# Reshaping an antibody against a PadR-domain protein

Our target is a bacterial protein containing a transcription regulator PadR N-terminal domain.

Its sequence: MKVENTQVQMRKGILEFCILEIIARGEVYASDMLEELTAARMIVVEGTLYPLLTRLKNAGLLDYTWKESTSGPPRKYYTLTPDGQEFLHQLRLTWEEVQDSIRIIRQKPHAPAAATPAPLTVAPPDAPSPPDALL

Our starting antibody Fv, numbered sequentially along each chain: VH: QVQLQQSGAELMNPGASVKISCKSTGYNFAKYALEWVKQRPGHGLEWMGEILLLKGKINHNEKFKGKAIFTADASSNTAYMELSSLTSEDSAVYYCARFDNDLDIYFGYWGQGTLVTVSA VL: DVLMTQTPLSLPVSLGDQASISCRSSQTLQSSKGSNYLEWYLQKPGQSPKLLIYKSFLLRSGVPDRVSGSGSGTDFTLKISRVEAEDLGVYYCFQYGQTPPTFGGGTKLEIK

In silico complex, binder last:
């Protein structure tokens, strides 16, 4: 199993979230999204961004309009719809839960000393069916 | 894929006019702007102006107002630039290029260039 | 008009060298949102210019990552970490933060 495959899966789920967060802060152009993602060390090429924006627009989560410019042709900018705002709100809650779970798991001591308190109680994960041998 | 194909080289007499074409394929011609760029040997690159079909708007570099006329034919996906009253200063390679409204790139794709030579 | 000054005018290199090209504008190219309206183009002999970098640092699709852009406001730099034969040609910076848009005078990257 190549590590690159797992890395792709990990990034796939958060890219949409990051894009929605960027758009939520106000009017943004596609190049603004690429600028922010690159500055956040999440390199995204043009061919990855556009299919994703199209899908989000078709799902009703974002929209775009043309904005006049004093320096050249008009530009296309993106905003979140009300549905997009609510969708992002739910993603923020989910992201907080994921971060917390990972933080808890990663804080487990690597080289154990005898200082870790024993758990006070552990409910069994299941109760096995009685074996037929109870005759 | 986006391609811009320009018309061939022109050898012209002073005082004449020439019309250069730029045929677009691989995108929705009417949604984008086309840019025109002049390159004289030893003078680098100069932006001449642009045409936006969606709005029917033309923006000129003031230096080229009266020299260059930009038109387009949406049915053939072709833009044109006409240069009038040619002088030796008009001897150059002229490029068309496509503006990218999404990425905010001025010259995202280039034609191959058209050499115009004005005889002395 | 915004004056774009490139240095050096000529940059002789050996293959494998690092190259660095400077571009300075007479006025800021940075928008109120912080984006820099600065592009870098490479023109090889007999060819059209081709976009390498936009918004001062974003790499155009198909451009190798040994090419990078940096800078802000009025001072910008293009770097090539290891020059290859395909990198040779004339590099132009281009601004559209002020009207009319203008090019720098060019920097020729060539084998010494």
């Amino acid at each position: 199993m190549k590590v690159e495959n797992t890395q792709v899966q990990m990034r796939k789920g958060i890219l949409e979230f990051c894009i929605l967060e960027i758009i939520a802060r106000g009017e943004v152009y596609a190049s603004d999204m690429l600028e922010e993602l690159t500055a956040a060390r999440m390199i995204v090429v043009e061919g990855t961004l556009y299919p994703l924006l199209t899908r989000l627009k078709n799902a009703g989560l974002l929209d775009y309009t043309w904005k006049e410019s004093t320096s050249g042709p008009p530009r296309k900018y993106y905003t979140l719809t009300p549905d997009g705002q609510e969708f992002l709100h739910q993603l923020r809650l989910t992201w907080e839960e994921v971060q917390d779970s990972i933080r808890i798991i990663r804080q487990k001591p690597h080289a154990p000393a005898a200082a870790t308190p024993a758990p006070l109680t552990v409910a069994p994960p299941d109760a096995p069916s009685p074996p037929d041998a109870l005759l | 894929q986006v391609q811009l194909q320009q018309s061939g080289a022109e050898l012209m007499n002073p005082g004449a006019s020439v019309k250069i074409s730029c045929k677009s394929t691989g995108y929705n011609f009417a949604k984008y702007a086309l840019e025109w760029v002049k390159q004289r040997p030893g003078h680098g690159l100069e932006w001449m102006g642009e045409i936006l079909l969606l709005k029917g708007k033309i923006n000129h570099n003031e230096k080229f107002k009266g020299k260059a006329i930009f038109t387009a034919d949406a049915s053939s996906n072709t833009a044109y630039m006409e240069l009038s009253s040619l002088t030796s200063e008009d001897s150059a390679v002229y490029y068309c290029a496509r503006f990218d409204n999404d990425l905010d790139i001025y010259f995202g794709y280039w034609g191959q260039g058209t050499l115009v030579t004005v005889s002395a | 008009d915004v004056l774009m000054t490139q240095t050096p005018l000529s940059l002789p290199v050996s293959l494998g060298d690092q190259a660095s090209i400077s571009c300075r504008s007479s006025q800021t190219l940075q928008s109120s949102k912080g984006s820099n309206y600065l592009e870098w183009y490479l023109q090889k002999p007999g060819q059209s210019p081709k976009l390498l970098i936009y918004k001062s640092f974003l790499l155009r699709s198909g451009v190798p990552d040994r090419v990078s852009g940096s800078g802000s406001g009025t001072d910008f730099t293009l770097k090539i970490s290891r020059v290859e034969a395909e990198d040779l040609g004339v590099y132009y910076c281009f601004q559209y933060g002020q009207t009319p848009p203008t090019f720098g005078g060019g920097t020729k990257l060539e084998i010494k």

Every structure and binding outcome here is computed, and none is measured.

## 1. Light positions 54 and 58

We begin with light p.Tyr54Leu and p.Leu58Asn. Against the starting design, our first baseline, the predicted outcome is a loss. Framework Tyr54 hydrogen-bonds to target Glu46, which a leucine side chain cannot do. In CDR-L2, Leu58 rests against target Leu34 and Glu35, while asparagine only grazes that helix. Either change could be responsible.

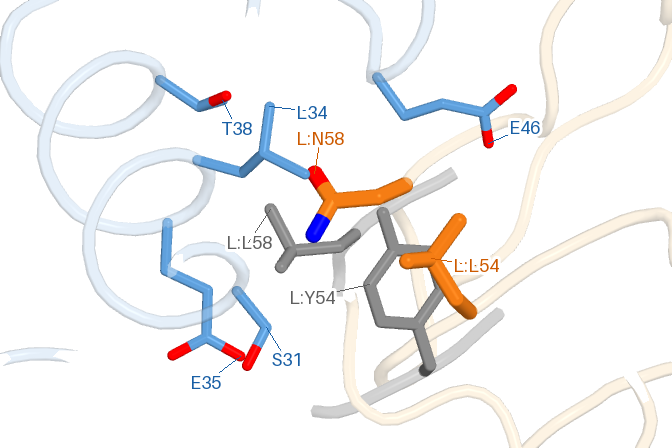
Light p.Tyr54Leu and p.Leu58Asn near target Leu34, Glu35 and Glu46, with old side chains gray, new ones orange and target residues blue. In every panel, a dashed line is a polar contact in that particular model; only those that persist from model to model count as bonds in the text.

## 2. Heavy positions 53 and 99

Next, heavy p.Leu53Pro and p.Phe99Gln versus the baseline: a predicted tie. Position 53 makes no lasting target contact either way. In CDR-H3, Phe99 lies against target Pro73 and Arg75, whereas glutamine just brushes Pro73. Neighboring heavy Asn101 picks up contacts with both, perhaps compensating. We keep the baseline.

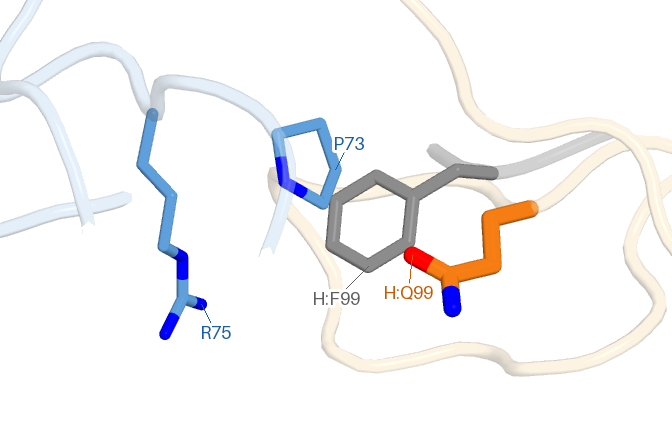
Heavy p.Phe99Gln beside target Pro73 and Arg75.

## 3. Heavy positions 103 and 106

With heavy p.Leu103Arg and p.Tyr106Leu, the modelled interaction suffers. Leu103 nestles against target Ala30, Glu46 and Tyr50, while Tyr106 only skims the target's Ser71–Pro73 loop. A long, charged arginine may fit the leucine's site poorly, but this variant cannot be placed reliably, so that remains a guess.

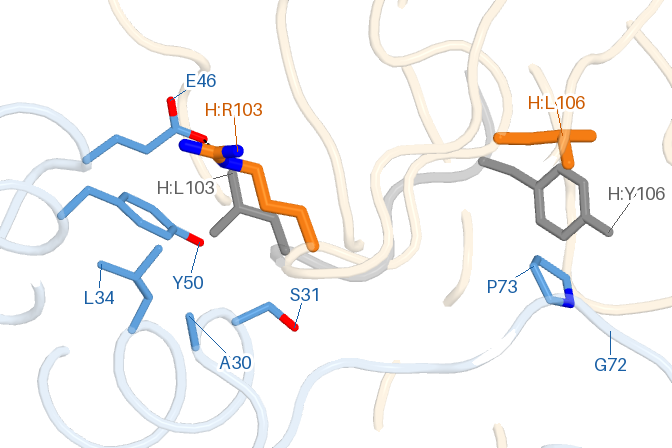
Heavy p.Leu103Arg and p.Tyr106Leu with target Ala30, Glu46, Tyr50 and Pro73.

## 4. Heavy position 33, light position 35

If heavy p.Ala33Phe with light p.Ser35Thr is tested, we expect it to come out far behind the baseline. Heavy Ala33 sits against target Pro73, and light Ser35 hydrogen-bonds to target Glu35. Extra bulk could crowd either spot, though we have no trustworthy arrangement to inspect.

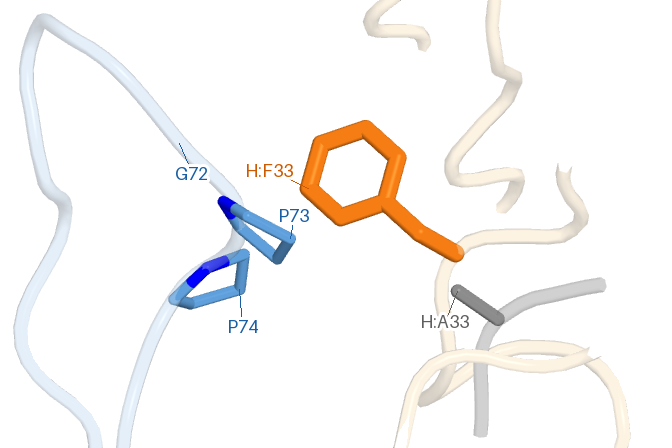
Heavy p.Ala33Phe beside target Gly72, Pro73 and Pro74.

## 5. Heavy positions 101 and 103

Now heavy p.Asn101Asp with p.Leu103His: no predicted gain, no loss. Aspartate trades asparagine's packing against target Trp66 for a hydrogen bond and keeps the backbone link to target Lys76. Histidine gives up target Ala30 and Ser31 but still leans on Glu46 and Tyr50, which may suffice. We carry neither forward.

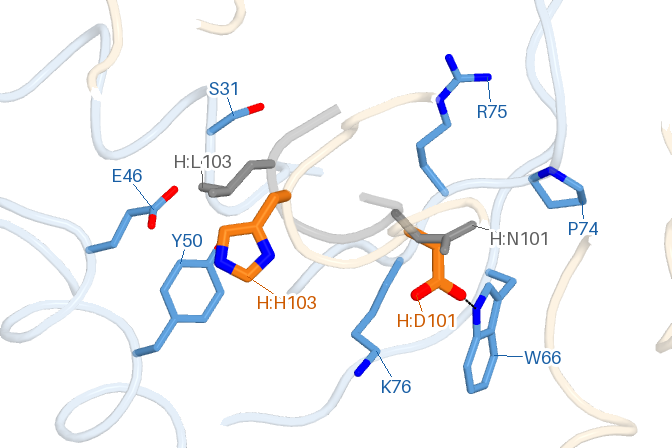
Heavy p.Asn101Asp and p.Leu103His with target Glu46, Tyr50, Trp66 and Lys76.

## 6. Heavy position 106, light position 35

For heavy p.Tyr106Asn with light p.Ser35Asp, the computed outcome against the baseline is a large loss. Tyr106 has little target contact to lose, but light Ser35 hydrogen-bonds to target Glu35, and aspartate would put one negative charge beside another. Repulsion is plausible, although no dependable structure emerges to support it.

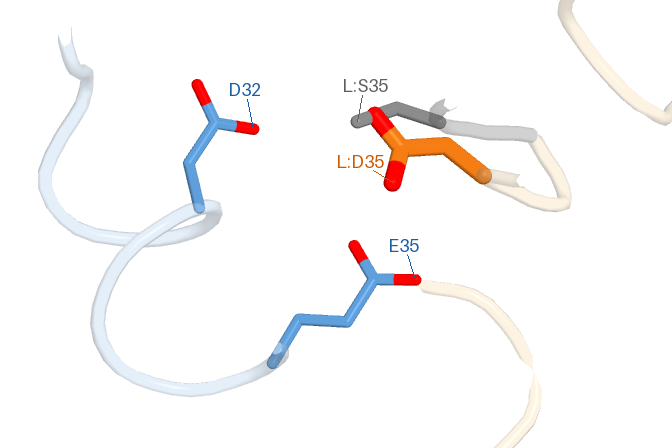
Light p.Ser35Asp near target Asp32 and Glu35.

## 7. Heavy positions 99 and 106

Heavy p.Phe99Gln and p.Tyr106Lys versus the baseline: the predicted advantage goes to the variant. Gln99 keeps the packing against target Pro73 but not Arg75, and Lys106 has no persistent target contact. The antibody shifts, bringing heavy Lys31 onto target Trp66, heavy Leu52 onto Gly72 and heavy Leu54 onto Pro74.

The benefit may come from that repositioning, since the replaced residues' own contacts don't explain it. Recall that Gln99 only tied in variant 2, so lysine or the pairing may matter. Both replacements enter our new baseline.

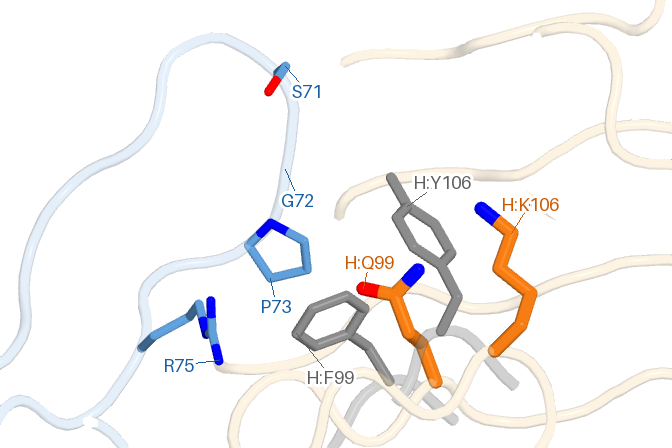
Heavy p.Phe99Gln and p.Tyr106Lys with target Ser71, Gly72, Pro73 and Arg75.

## 8. Heavy position 52, light position 31

With heavy p.Leu52Asn and light p.Ser31Asn, predicted binding is essentially unaffected. In CDR-H2, asparagine loosens leucine's contact with target Gly72 and Pro73, while light position 31 stays out of the interface. New hydrogen bonds, including heavy Asp102 to target Tyr50, may offset the looser fit. The baseline stands.

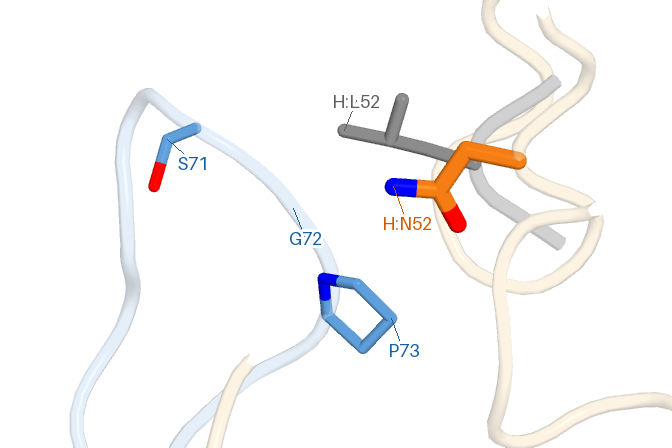
Heavy p.Leu52Asn beside target Ser71, Gly72 and Pro73.

## 9. Heavy positions 28 and 52

Test heavy p.Asn28Asp with p.Leu52Asn, and we expect it to finish level with the baseline. Neither residue at position 28 holds on to the target. Again Asn52 only brushes target Gly72 and Pro73, and again heavy Asp102 finds target Tyr50, suggesting a similar trade. We adopt neither.

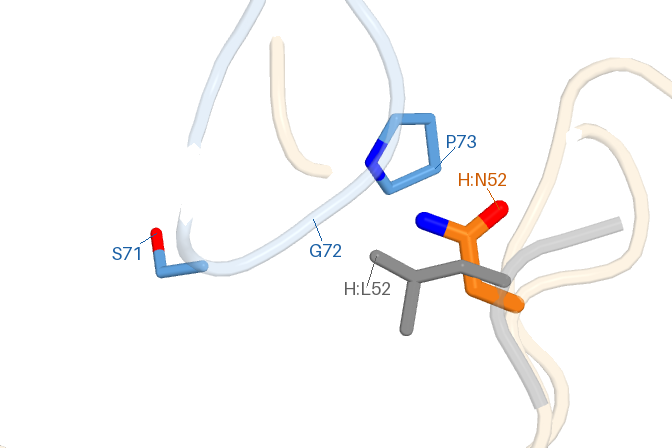
Heavy p.Leu52Asn with target residues Ser71 through Pro73.

## 10. Heavy positions 31 and 52

Now heavy p.Lys31Arg with p.Leu52Asn: a keeper, predicted to bind better. In CDR-H1, arginine lies against target Trp66 as lysine did, and its flat, charged end may suit that aromatic ring better. Asn52 retains leucine's packing against target Pro73, though not Gly72.

Notice also CDR-H3. Heavy Gln99 leaves target Pro73 and hydrogen-bonds to the backbone of Ser71, while heavy Asn101 bonds to target Ser69 and Ser71. The earlier ties with Asn52 hint that arginine matters, but we never see it alone. This pair joins the baseline.

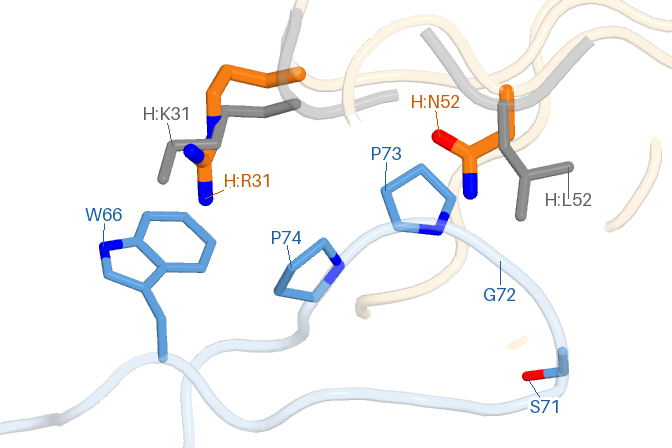
Heavy p.Lys31Arg and p.Leu52Asn with target Trp66, Gly72 and Pro73.

## 11. Heavy position 28, light position 97

For heavy p.Asn28Asp with light p.Gly97Leu, the predicted result against this baseline is a wash. Neither position engages the target steadily, before or after, which probably explains it. We leave both behind.

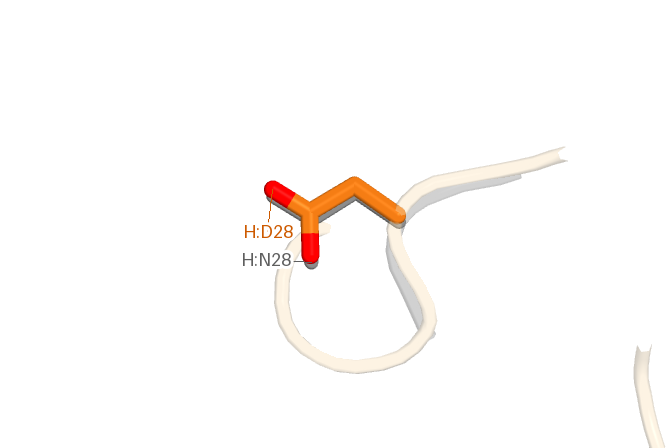
Heavy p.Asn28Asp, with no target residue near enough to show.

## 12. Heavy positions 101 and 102

Heavy p.Asn101Asp and p.Asp102Glu versus the baseline: the computed advantage goes to the baseline. Aspartate lacks asparagine's donor group, and hydrogen bonds to target Ser69, Ser71 and the Pro73 backbone disappear. The longer Glu102 gains other contacts but loses the bond to target Tyr50. Asp101 was tolerated in variant 5, before those serine bonds formed, so its cost may depend on context, or Glu102 may be responsible.

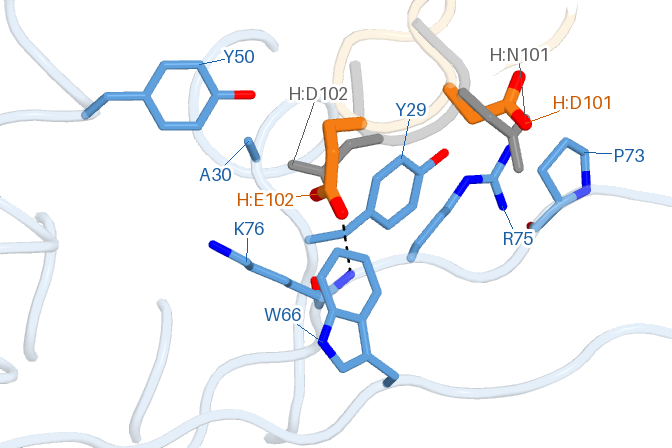
Heavy p.Asn101Asp and p.Asp102Glu with target Tyr50, Pro73, Arg75 and Lys76.

## 13. Heavy position 33, light position 55

With heavy p.Ala33Ile and light p.Lys55Ser, the modelled interaction suffers badly. Light Lys55 forms a salt bridge with target Glu35 and a hydrogen bond with Ser31, and short, neutral serine keeps neither. Heavy Ile33 adds contact with target Gly72 alongside Pro73, yet CDR-H3 loses its bonds to target Ser69 and Ser71. Lost charge pairing and crowding could both contribute.

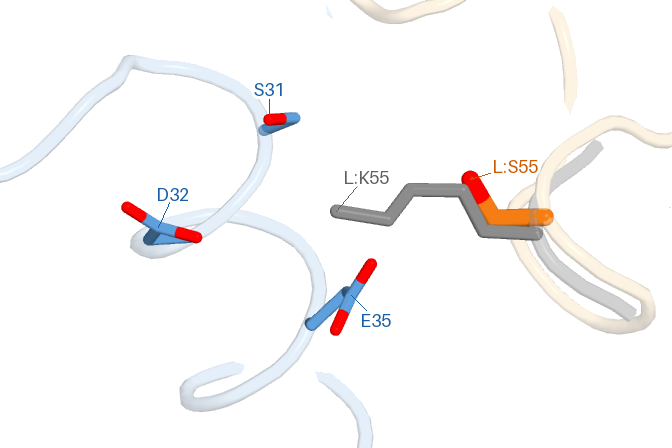
Light p.Lys55Ser beside target Ser31, Asp32 and Glu35.

## 14. Heavy position 99, light position 58

If heavy p.Gln99Phe with light p.Leu58Tyr is tested, it is predicted to trail the baseline by a wide margin. Restoring phenylalanine exchanges the hydrogen bond to target Ser71 for packing against Pro73. The larger tyrosine meets target Thr38 instead of Leu34 and Glu35, perhaps fitting that helix poorly. We cannot separate their effects.

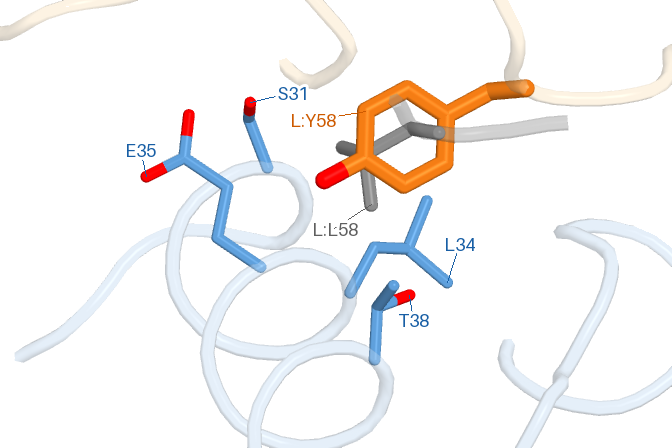
Light p.Leu58Tyr near target Leu34, Glu35 and Thr38.

## What this target wants from a binder

Our best design is variant 10, carrying heavy p.Lys31Arg, p.Leu52Asn, p.Phe99Gln and p.Tyr106Lys. It is predicted to bind far better than the start, with moderate confidence in the modelled interface.

Its sequence: VH: QVQLQQSGAELMNPGASVKISCKSTGYNFARYALEWVKQRPGHGLEWMGEINLLKGKINHNEKFKGKAIFTADASSNTAYMELSSLTSEDSAVYYCARQDNDLDIKFGYWGQGTLVTVSA VL: DVLMTQTPLSLPVSLGDQASISCRSSQTLQSSKGSNYLEWYLQKPGQSPKLLIYKSFLLRSGVPDRVSGSGSGTDFTLKISRVEAEDLGVYYCFQYGQTPPTFGGGTKLEIK

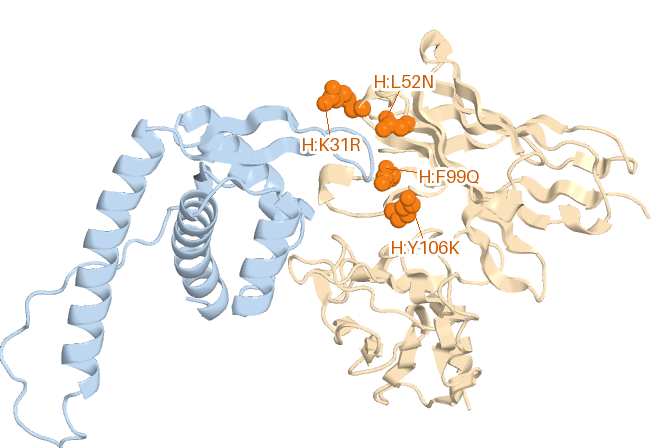
The final complex, with the target pale blue, the binder pale orange and side chains that differ from the start as orange spheres.

Along the target's Trp66–Lys76 stretch, the predictions favor heavy Arg31 against the tryptophan, small heavy Ala33 against Pro73, and neutral amides at heavy 52, 99 and 101 along the loop. They favor these in combination with heavy Lys106, whose role appears indirect. Acidic heavy Asp102 and Asp104 engage target Tyr50 and Arg75, respectively, while heavy Leu103 supplies packing against Glu46 and Tyr50.

On the light chain, the predictions favor keeping Ser35 and positive Lys55 at target Glu35, positive Arg60 at target Glu46, and hydrophobic Phe57 and Leu58 along the target helix.

Because replacements come in pairs, our cautions are inferences: avoid bulk at heavy 33, arginine at heavy 103, polar or larger substitutes for light Leu58, disruption of heavy Asn101's hydrogen bonds, and adding negative or removing positive charge beside target Glu35.